# Nanobody mutations at the interface with RelE

The target was the bacterial addiction module toxin RelE.

Target sequence: MSAMKLIEITDAAKNDMRLLPSGQLKKVHEFIYHKLSRRTKPMDEYEDTYRVKANFFKCNIESLSIYFEKEPRGKLIIARITAKTGPY

Starting nanobody, numbered sequentially like the target: QVQLQESGGGLVQAGGSLRLSCAASGQTFSVNDIGWFRQAPGKEREFVALIVTFSGYTYYADSVQGRFTISRDNAETTVYLQMNSLKPEDTAVYYCAASRGFVGSRAEVYDYWGQGTQVTVSS

Backbone model:
Amino acid sequence: MSAMKLIEITDAAKNDMRLLPSGQLKKVHEFIYHKLSRRTKPMDEYEDTYRVKANFFKCNIESLSIYFEKEPRGKLIIARITAKTGPY
Amino acid sequence: QVQLQESGGGLVQAGGSLRLSCAASGQTFSVNDIGWFRQAPGKEREFVALIVTFSGYTYYADSVQGRFTISRDNAETTVYLQMNSLKPEDTAVYYCAASRGFVGSRAEVYDYWGQGTQVTVSS
């Protein structure tokens, strides 16, 4: 039970996801279920994942950026999903 | 608390179709993943399909892809599993399950379970 990586999605991020075309929405769900829930190393060691501040990260997936916070006990909170606006 | 009740199971010949229903009641606003699982005698419970409540995203086990369809009504109180082109190996007790987390196909982390409905596919 405690080995599972808990993930929450904020209301703001859920609203962001509702606006995505179905293909992009599928990519976000695949990222959540196959990468974030199965992570084995610090988030800033993953490709295309960058620390924005303290425990707050950005991961780029194709044309999207997913912003999330890591809580001390390992839970991730997905805060926003936006269009990617830069190289990082 | 969330209560789940399956219905629609029964005996059907191979090649036939059935539609299972899962009625949800209670504090259903907190549910994020709703899934169907099945268990044949002597085997472990296996994932069949899921739907994510807020987005409508659906995901299927490879063994049922293209034959089964999960859906939810507009009132958001009932989830369906339309099962087409049924095979004898689909014979199992089918369970509806719900989670407040984003848990996917991992049965052991689902919070709420129905009692199950038997589906028997005869050759």

All structures and binding changes described here were predicted by computer, not measured in experiments.

## Ser55Leu + Arg106Gln

The nanobody's Ser55, in CDR2, touched RelE's Leu25 and hydrogen-bonded to its His29, while Arg106 in CDR3 lay against the target's Met4. The mutant was a much poorer predicted binder than the starting design. It could not be placed reliably on RelE, perhaps because leucine adds bulk and cannot make serine's hydrogen bond.

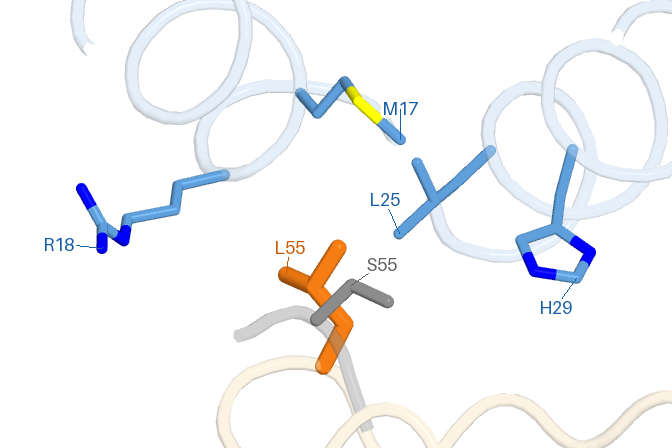
Ser55Leu near RelE's Leu25 and His29, with the old side chain gray, the new one orange and target residues blue. Dashes in these pictures mark polar contacts in a single prediction; the discussion ignores those that don't recur across predictions.

## Phe54Gln + Tyr59Thr

In CDR2, Phe54 nestled among RelE's Ile9, Lys14, Met17 and Arg18, and Tyr59 grazed its His34. This pair gave a far poorer predicted binder with no dependable pose. Polar glutamine plausibly suited a patch lined by hydrophobic groups and the aliphatic stems of lysine and arginine less well.

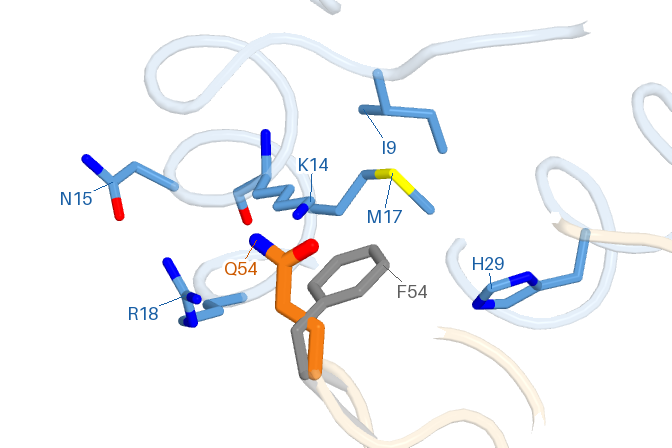
Phe54Gln overlaid on the earlier pose, near RelE's Ile9, Lys14, Met17 and Arg18.

## Val52Ala + Ser55Pro

Both CDR2 residues met the target's His29, Val52 by packing and Ser55 by a hydrogen bond. The result was a much poorer predicted binder whose placement was uncertain. Alanine offers less surface, while proline lacks a hydroxyl and constrains the loop, so either could have been responsible.

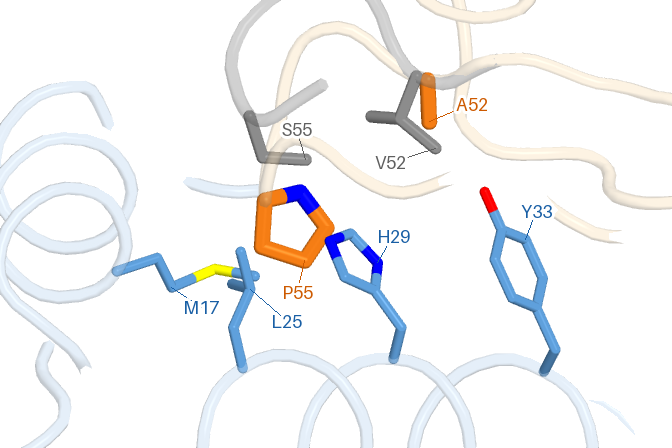
Val52Ala + Ser55Pro overlaid on the earlier pose, near RelE's Leu25 and His29.

## Val103Glu + Gly104Pro

These CDR3 residues only brushed RelE's Tyr33, with Val103 also near its Met4. The mutant was a poorer predicted binder, and its pose was unreliable. Such light contacts explain little, although replacing flexible glycine with proline may have distorted the loop.

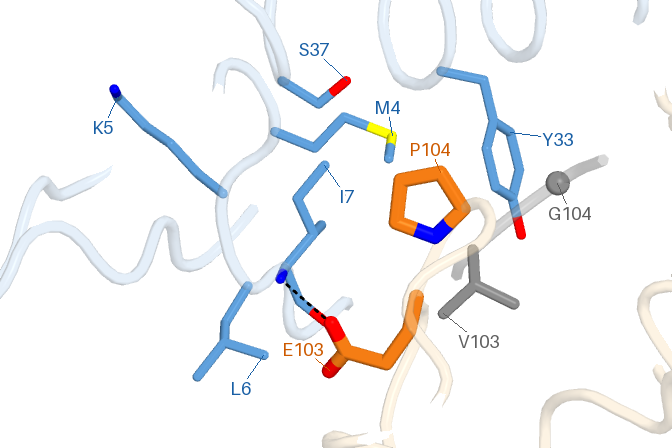
Val103Glu + Gly104Pro near RelE's Met4 and Tyr33.

## Tyr57Asn + Gly104Ala

Tyr57 in CDR2 rested against the target's helical residues Lys26 and His29, while Gly104 skimmed its Tyr33. A far poorer predicted binder resulted, with no clear docking position. Asparagine was probably too small to cover the helix as tyrosine had.

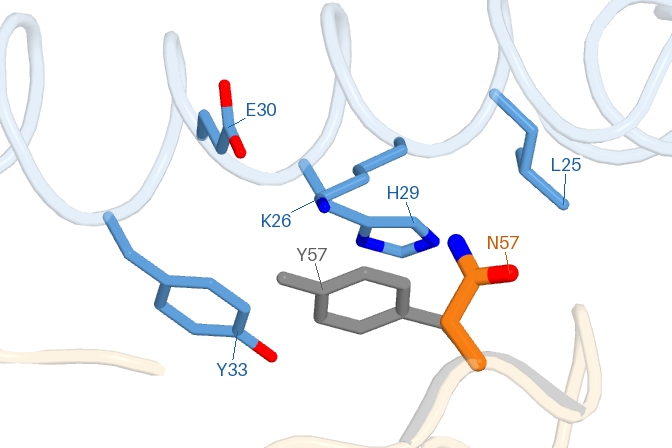
Tyr57Asn overlaid on the earlier pose, near RelE's Lys26 and His29.

## Tyr57Gln + Glu108Met

Tyr57 covered RelE's Lys26 and His29, whereas Glu108 in CDR3 scarcely reached its Met1. This mutant was also a much poorer predicted binder, without a trustworthy pose. Glutamine reaches farther than asparagine but still lacks a ring, which may have mattered.

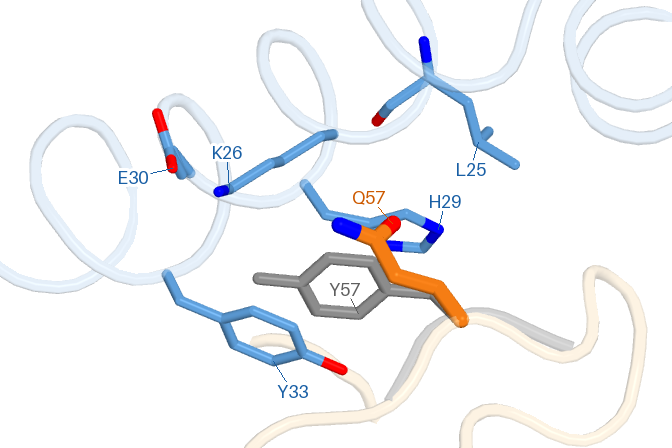
Tyr57Gln overlaid on the earlier pose, near RelE's Lys26 and His29.

## Asp33Thr + Ser55Phe

Asp33 in CDR1 hydrogen-bonded to the target's Tyr33, as Ser55 did to its His29. Replacing both made a far poorer predicted binder that could not be docked with confidence. The mutations removed a carboxylate and put a large ring in place of a small hydroxyl, plausibly disrupting both bonds.

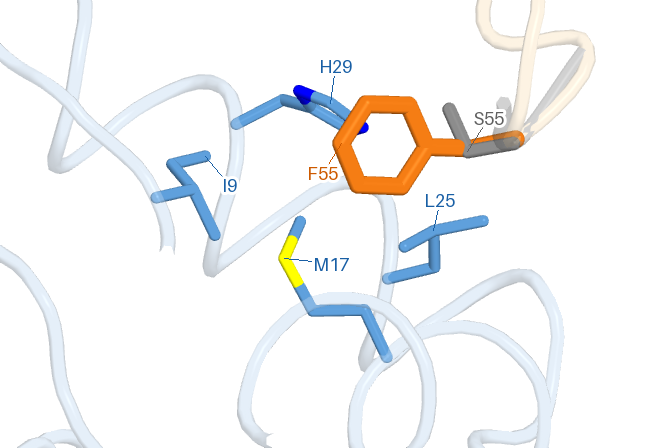
Ser55Phe overlaid on the earlier pose, near RelE's Met17, Leu25 and His29.

## Tyr57His + Glu108Tyr

Tyr57 lay over RelE's Lys26 and His29, and Glu108 had only a marginal contact with its Met1. The mutant proved a much poorer predicted binder, its orientation unresolved. Histidine's smaller, more polar ring may not have replaced tyrosine's, though the accompanying loss of negative charge could also have counted.

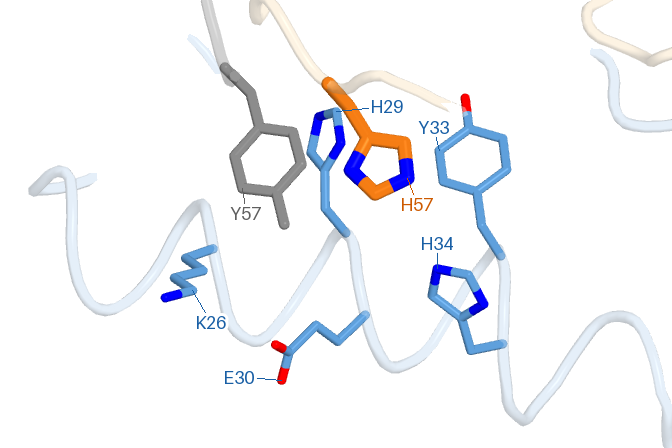
Tyr57His near RelE's Lys26, His29 and Tyr33.

## Asn32Leu + Val103Thr

Asn32 in CDR1 hydrogen-bonded to the target's Lys14, and Val103 lightly touched its Met4 and Tyr33. Together the mutations gave a far poorer predicted binder with no reliable pose. Threonine roughly preserves valine's shape, so the likelier cause was that leucine's side chain cannot accept a hydrogen bond.

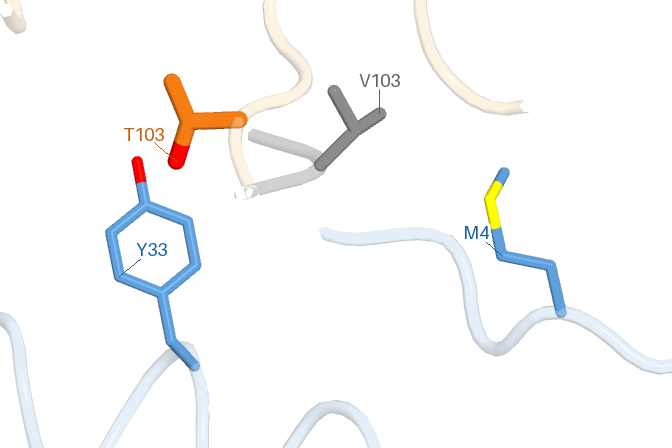
Val103Thr overlaid on the earlier pose, near RelE's Met4 and Tyr33.

## Phe54Val + Tyr57Trp

Phe54 occupied the patch around RelE's Ile9 and Met17, while Tyr57 leaned on its Lys26 and His29. This was a much poorer predicted binder, and its placement remained doubtful. Both new residues were hydrophobic, which suggested that shape mattered too: valine is short and tryptophan bulky.

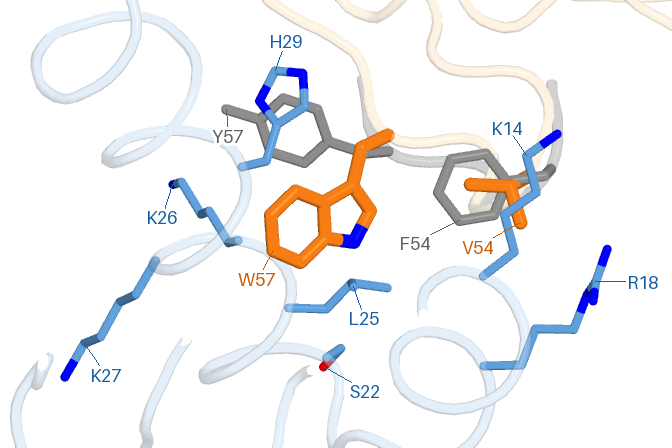
Phe54Val + Tyr57Trp near RelE's Lys14, Arg18, Lys26 and His29.

## Val52Gln + Phe54Glu

Val52 touched the target's His29, and Phe54 sat among its Ile9, Lys14, Met17 and Arg18. The mutant was a far poorer predicted binder, lacking a credible pose. Although glutamate could in principle pair with the basic residues, any such attraction apparently failed to offset the loss of nonpolar packing.

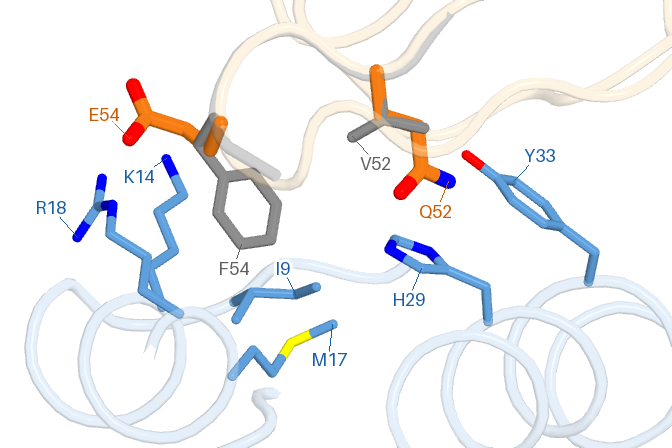
Val52Gln + Phe54Glu overlaid on the earlier pose, near RelE's Lys14, Arg18 and His29.

## Phe54Arg + Phe102Leu

Both phenylalanines contacted RelE's Ile9, with Phe54 also against its Lys14, Met17 and Arg18, and Phe102 in CDR3 against its Tyr33. Out came a much poorer predicted binder of uncertain pose. Arginine would bring positive charge to an already basic patch, though the two mutations could not be judged separately here.

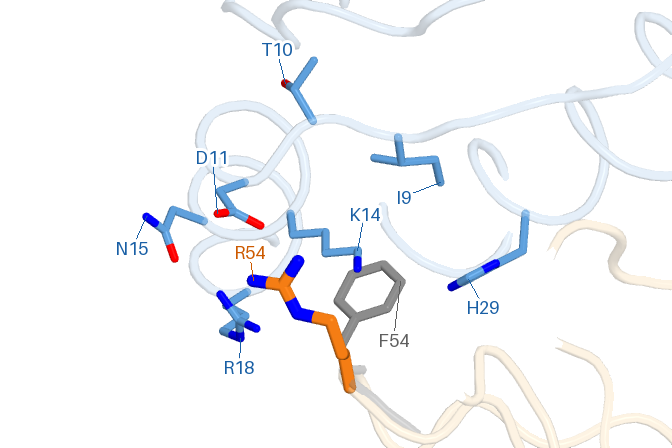
Phe54Arg overlaid on the earlier pose, near RelE's Ile9, Lys14 and Arg18.

## Tyr57Asn + Tyr59Ser

Tyr57 covered the target's Lys26 and His29, and Tyr59 just reached its His34. Shrinking both gave a far poorer predicted binder with no convincing pose, so the starting nanobody remained the working design. Tyr57Asn had now fared badly with different partners, hinting that the lost ring was costly.

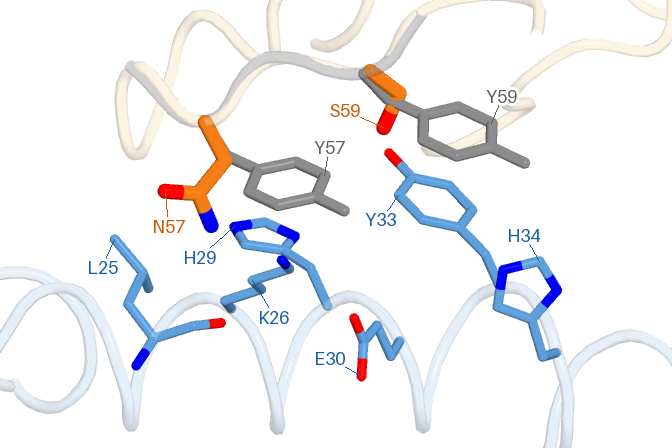
Tyr57Asn + Tyr59Ser overlaid on the earlier pose, near RelE's Lys26, His29 and His34.

## Asp33Glu + Ser105Asp

Asp33 hydrogen-bonded to RelE's Tyr33, while Ser105 in CDR3 had no lasting contact with the target. The mutant was a better predicted binder and became the working design.

The longer Glu33 kept the hydrogen bond and also lay against the tyrosine, and Asp105 formed a salt bridge with the target's Arg38. Either gain could have helped, apparently outweighing a new like-charge approach between the nanobody's Arg106 and RelE's Lys5.

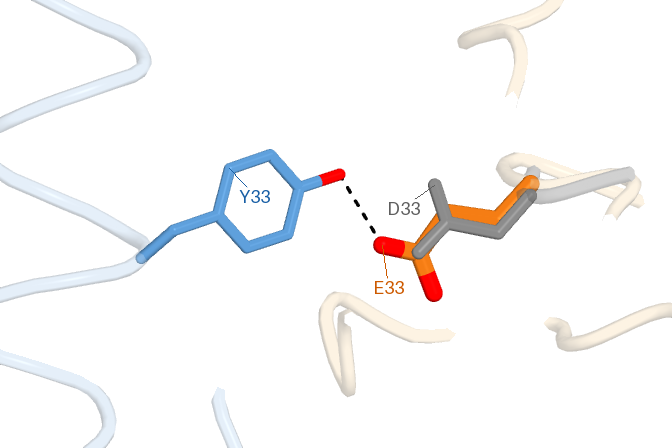
Asp33Glu beside RelE's Tyr33.

## Phe54Leu + Asp105Arg

In the new working design, Phe54 contacted the target's Ile9, Lys14 and Met17 and made a backbone hydrogen bond with its Arg18. Asp105 paired with its Arg38. Changing both produced a much poorer predicted binder that could not be positioned reliably. Charge reversal would turn the salt bridge into repulsion, and leucine lacks phenylalanine's flat face.

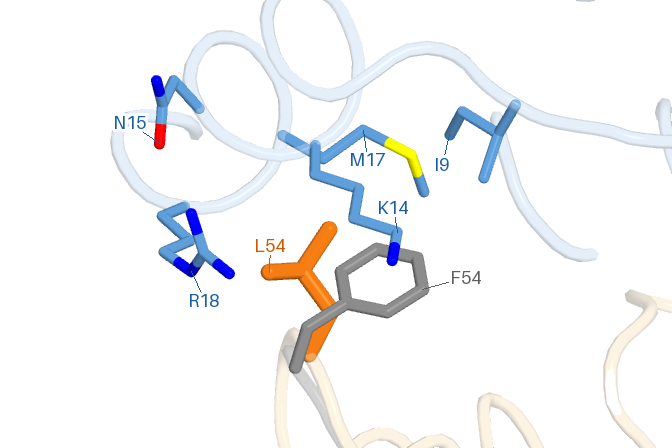
Phe54Leu overlaid on the earlier pose, near RelE's Ile9, Lys14, Met17 and Arg18.

## Phe102Leu + Val103Ala

Phe102 made a backbone-to-backbone hydrogen bond with RelE's strand residue Ile7 and nestled against its Ile7, Ile9, Ile32 and Tyr33. Val103 grazed the same tyrosine. This mutant was a better predicted binder and took over as the working design.

Leu102 kept the backbone bond and the isoleucine contacts but lost the tyrosine, which Ala103 still brushed. The nanobody's Arg106 now met RelE's Ser37 and no longer crowded the charge of its Lys5, so the smaller residues may have let CDR3 settle more comfortably. The result also pointed to Phe54Arg as the likelier problem in the earlier Phe102Leu mutant.

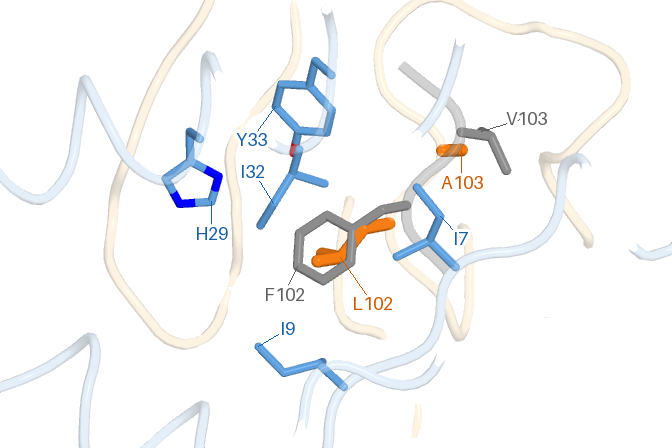
Phe102Leu + Val103Ala near RelE's Ile7, Ile9, Ile32 and Tyr33.

## Phe54Ala + Asp105Ser

Phe54 still sat against the target's Ile9, Lys14 and Met17, but Asp105 now only skimmed its Arg38. The mutant was a far poorer predicted binder with no dependable pose. Since serine at 105 had been tolerated in the starting design, removing the ring at 54 was the more probable cause.

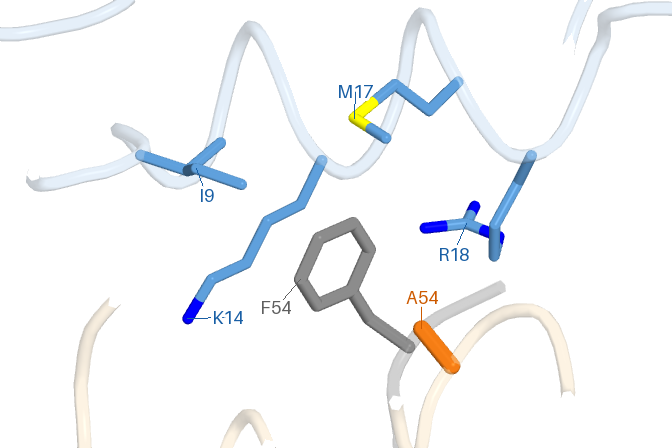
Phe54Ala near RelE's Ile9, Lys14, Met17 and Arg18.

## Glu33Gln + Tyr57Trp

Glu33 hydrogen-bonded to and lay against RelE's Tyr33, while Tyr57 spanned its Lys26, His29 and Tyr33. This pair made a poorer predicted binder and was not kept.

Gln33 had no persistent contact, and Trp57 retained the target's His29 and Tyr33 but lost its Lys26. In CDR3, Leu102 lost its packing with RelE's Ile7 and Arg106 left its Ser37, although Glu108 gained contact with its Met1. A weaker hydrogen-bond acceptor and a larger ring may each have disturbed the fit.

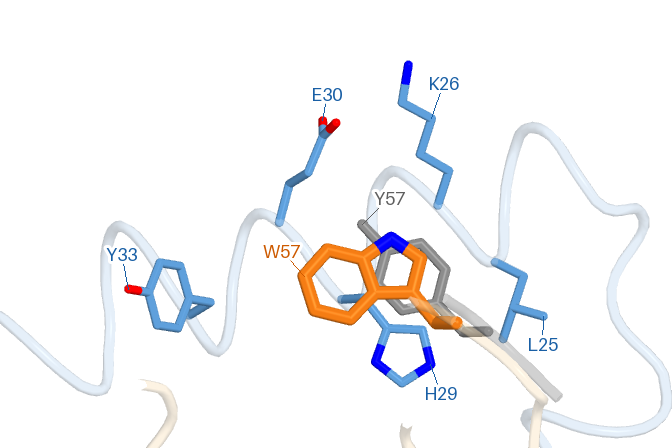
Tyr57Trp near RelE's Lys26, His29 and Tyr33.

## What RelE wants from a binder

The best design carried Asp33Glu + Phe102Leu + Val103Ala + Ser105Asp. It was a far better predicted binder than the start, with a confidently modelled interface.

Final sequence: QVQLQESGGGLVQAGGSLRLSCAASGQTFSVNEIGWFRQAPGKEREFVALIVTFSGYTYYADSVQGRFTISRDNAETTVYLQMNSLKPEDTAVYYCAASRGLAGDRAEVYDYWGQGTQVTVSS

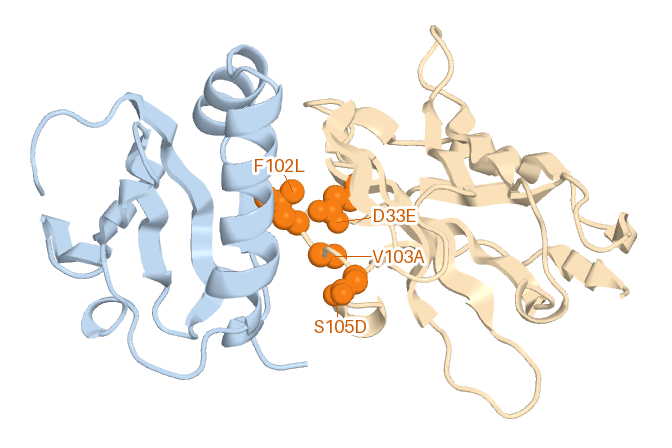
The final complex, with RelE pale blue, the nanobody pale orange and the changed side chains as orange spheres.

Because mutations came in pairs, preferences at single positions remain inferences. In CDR2, the predictions favored Phe54 against RelE's Ile9, Lys14 and Met17, Tyr57 across its Lys26, His29 and Tyr33, and compact Val52 and Ser55 beside its His29. In CDR1, they favored hydrogen-bonding side chains: Asn32 for the target's Lys14 and Glu33 for its Tyr33.

In CDR3, they favored aliphatic Leu102 among the target's isoleucines, backbone-bonded to its Ile7, followed by small Ala103. Asp105 suited the neighborhood of RelE's Arg38, though the salt bridge did not persist. The nanobody's Arg106 hydrogen-bonded to the backbone of the target's Lys5, and its Val109 touched the target's Met1.

The predictions disfavored every mutant that replaced Phe54, Tyr57, Ser55 or Gly104, as well as those with a neutral residue at 33 or a positive one at 105.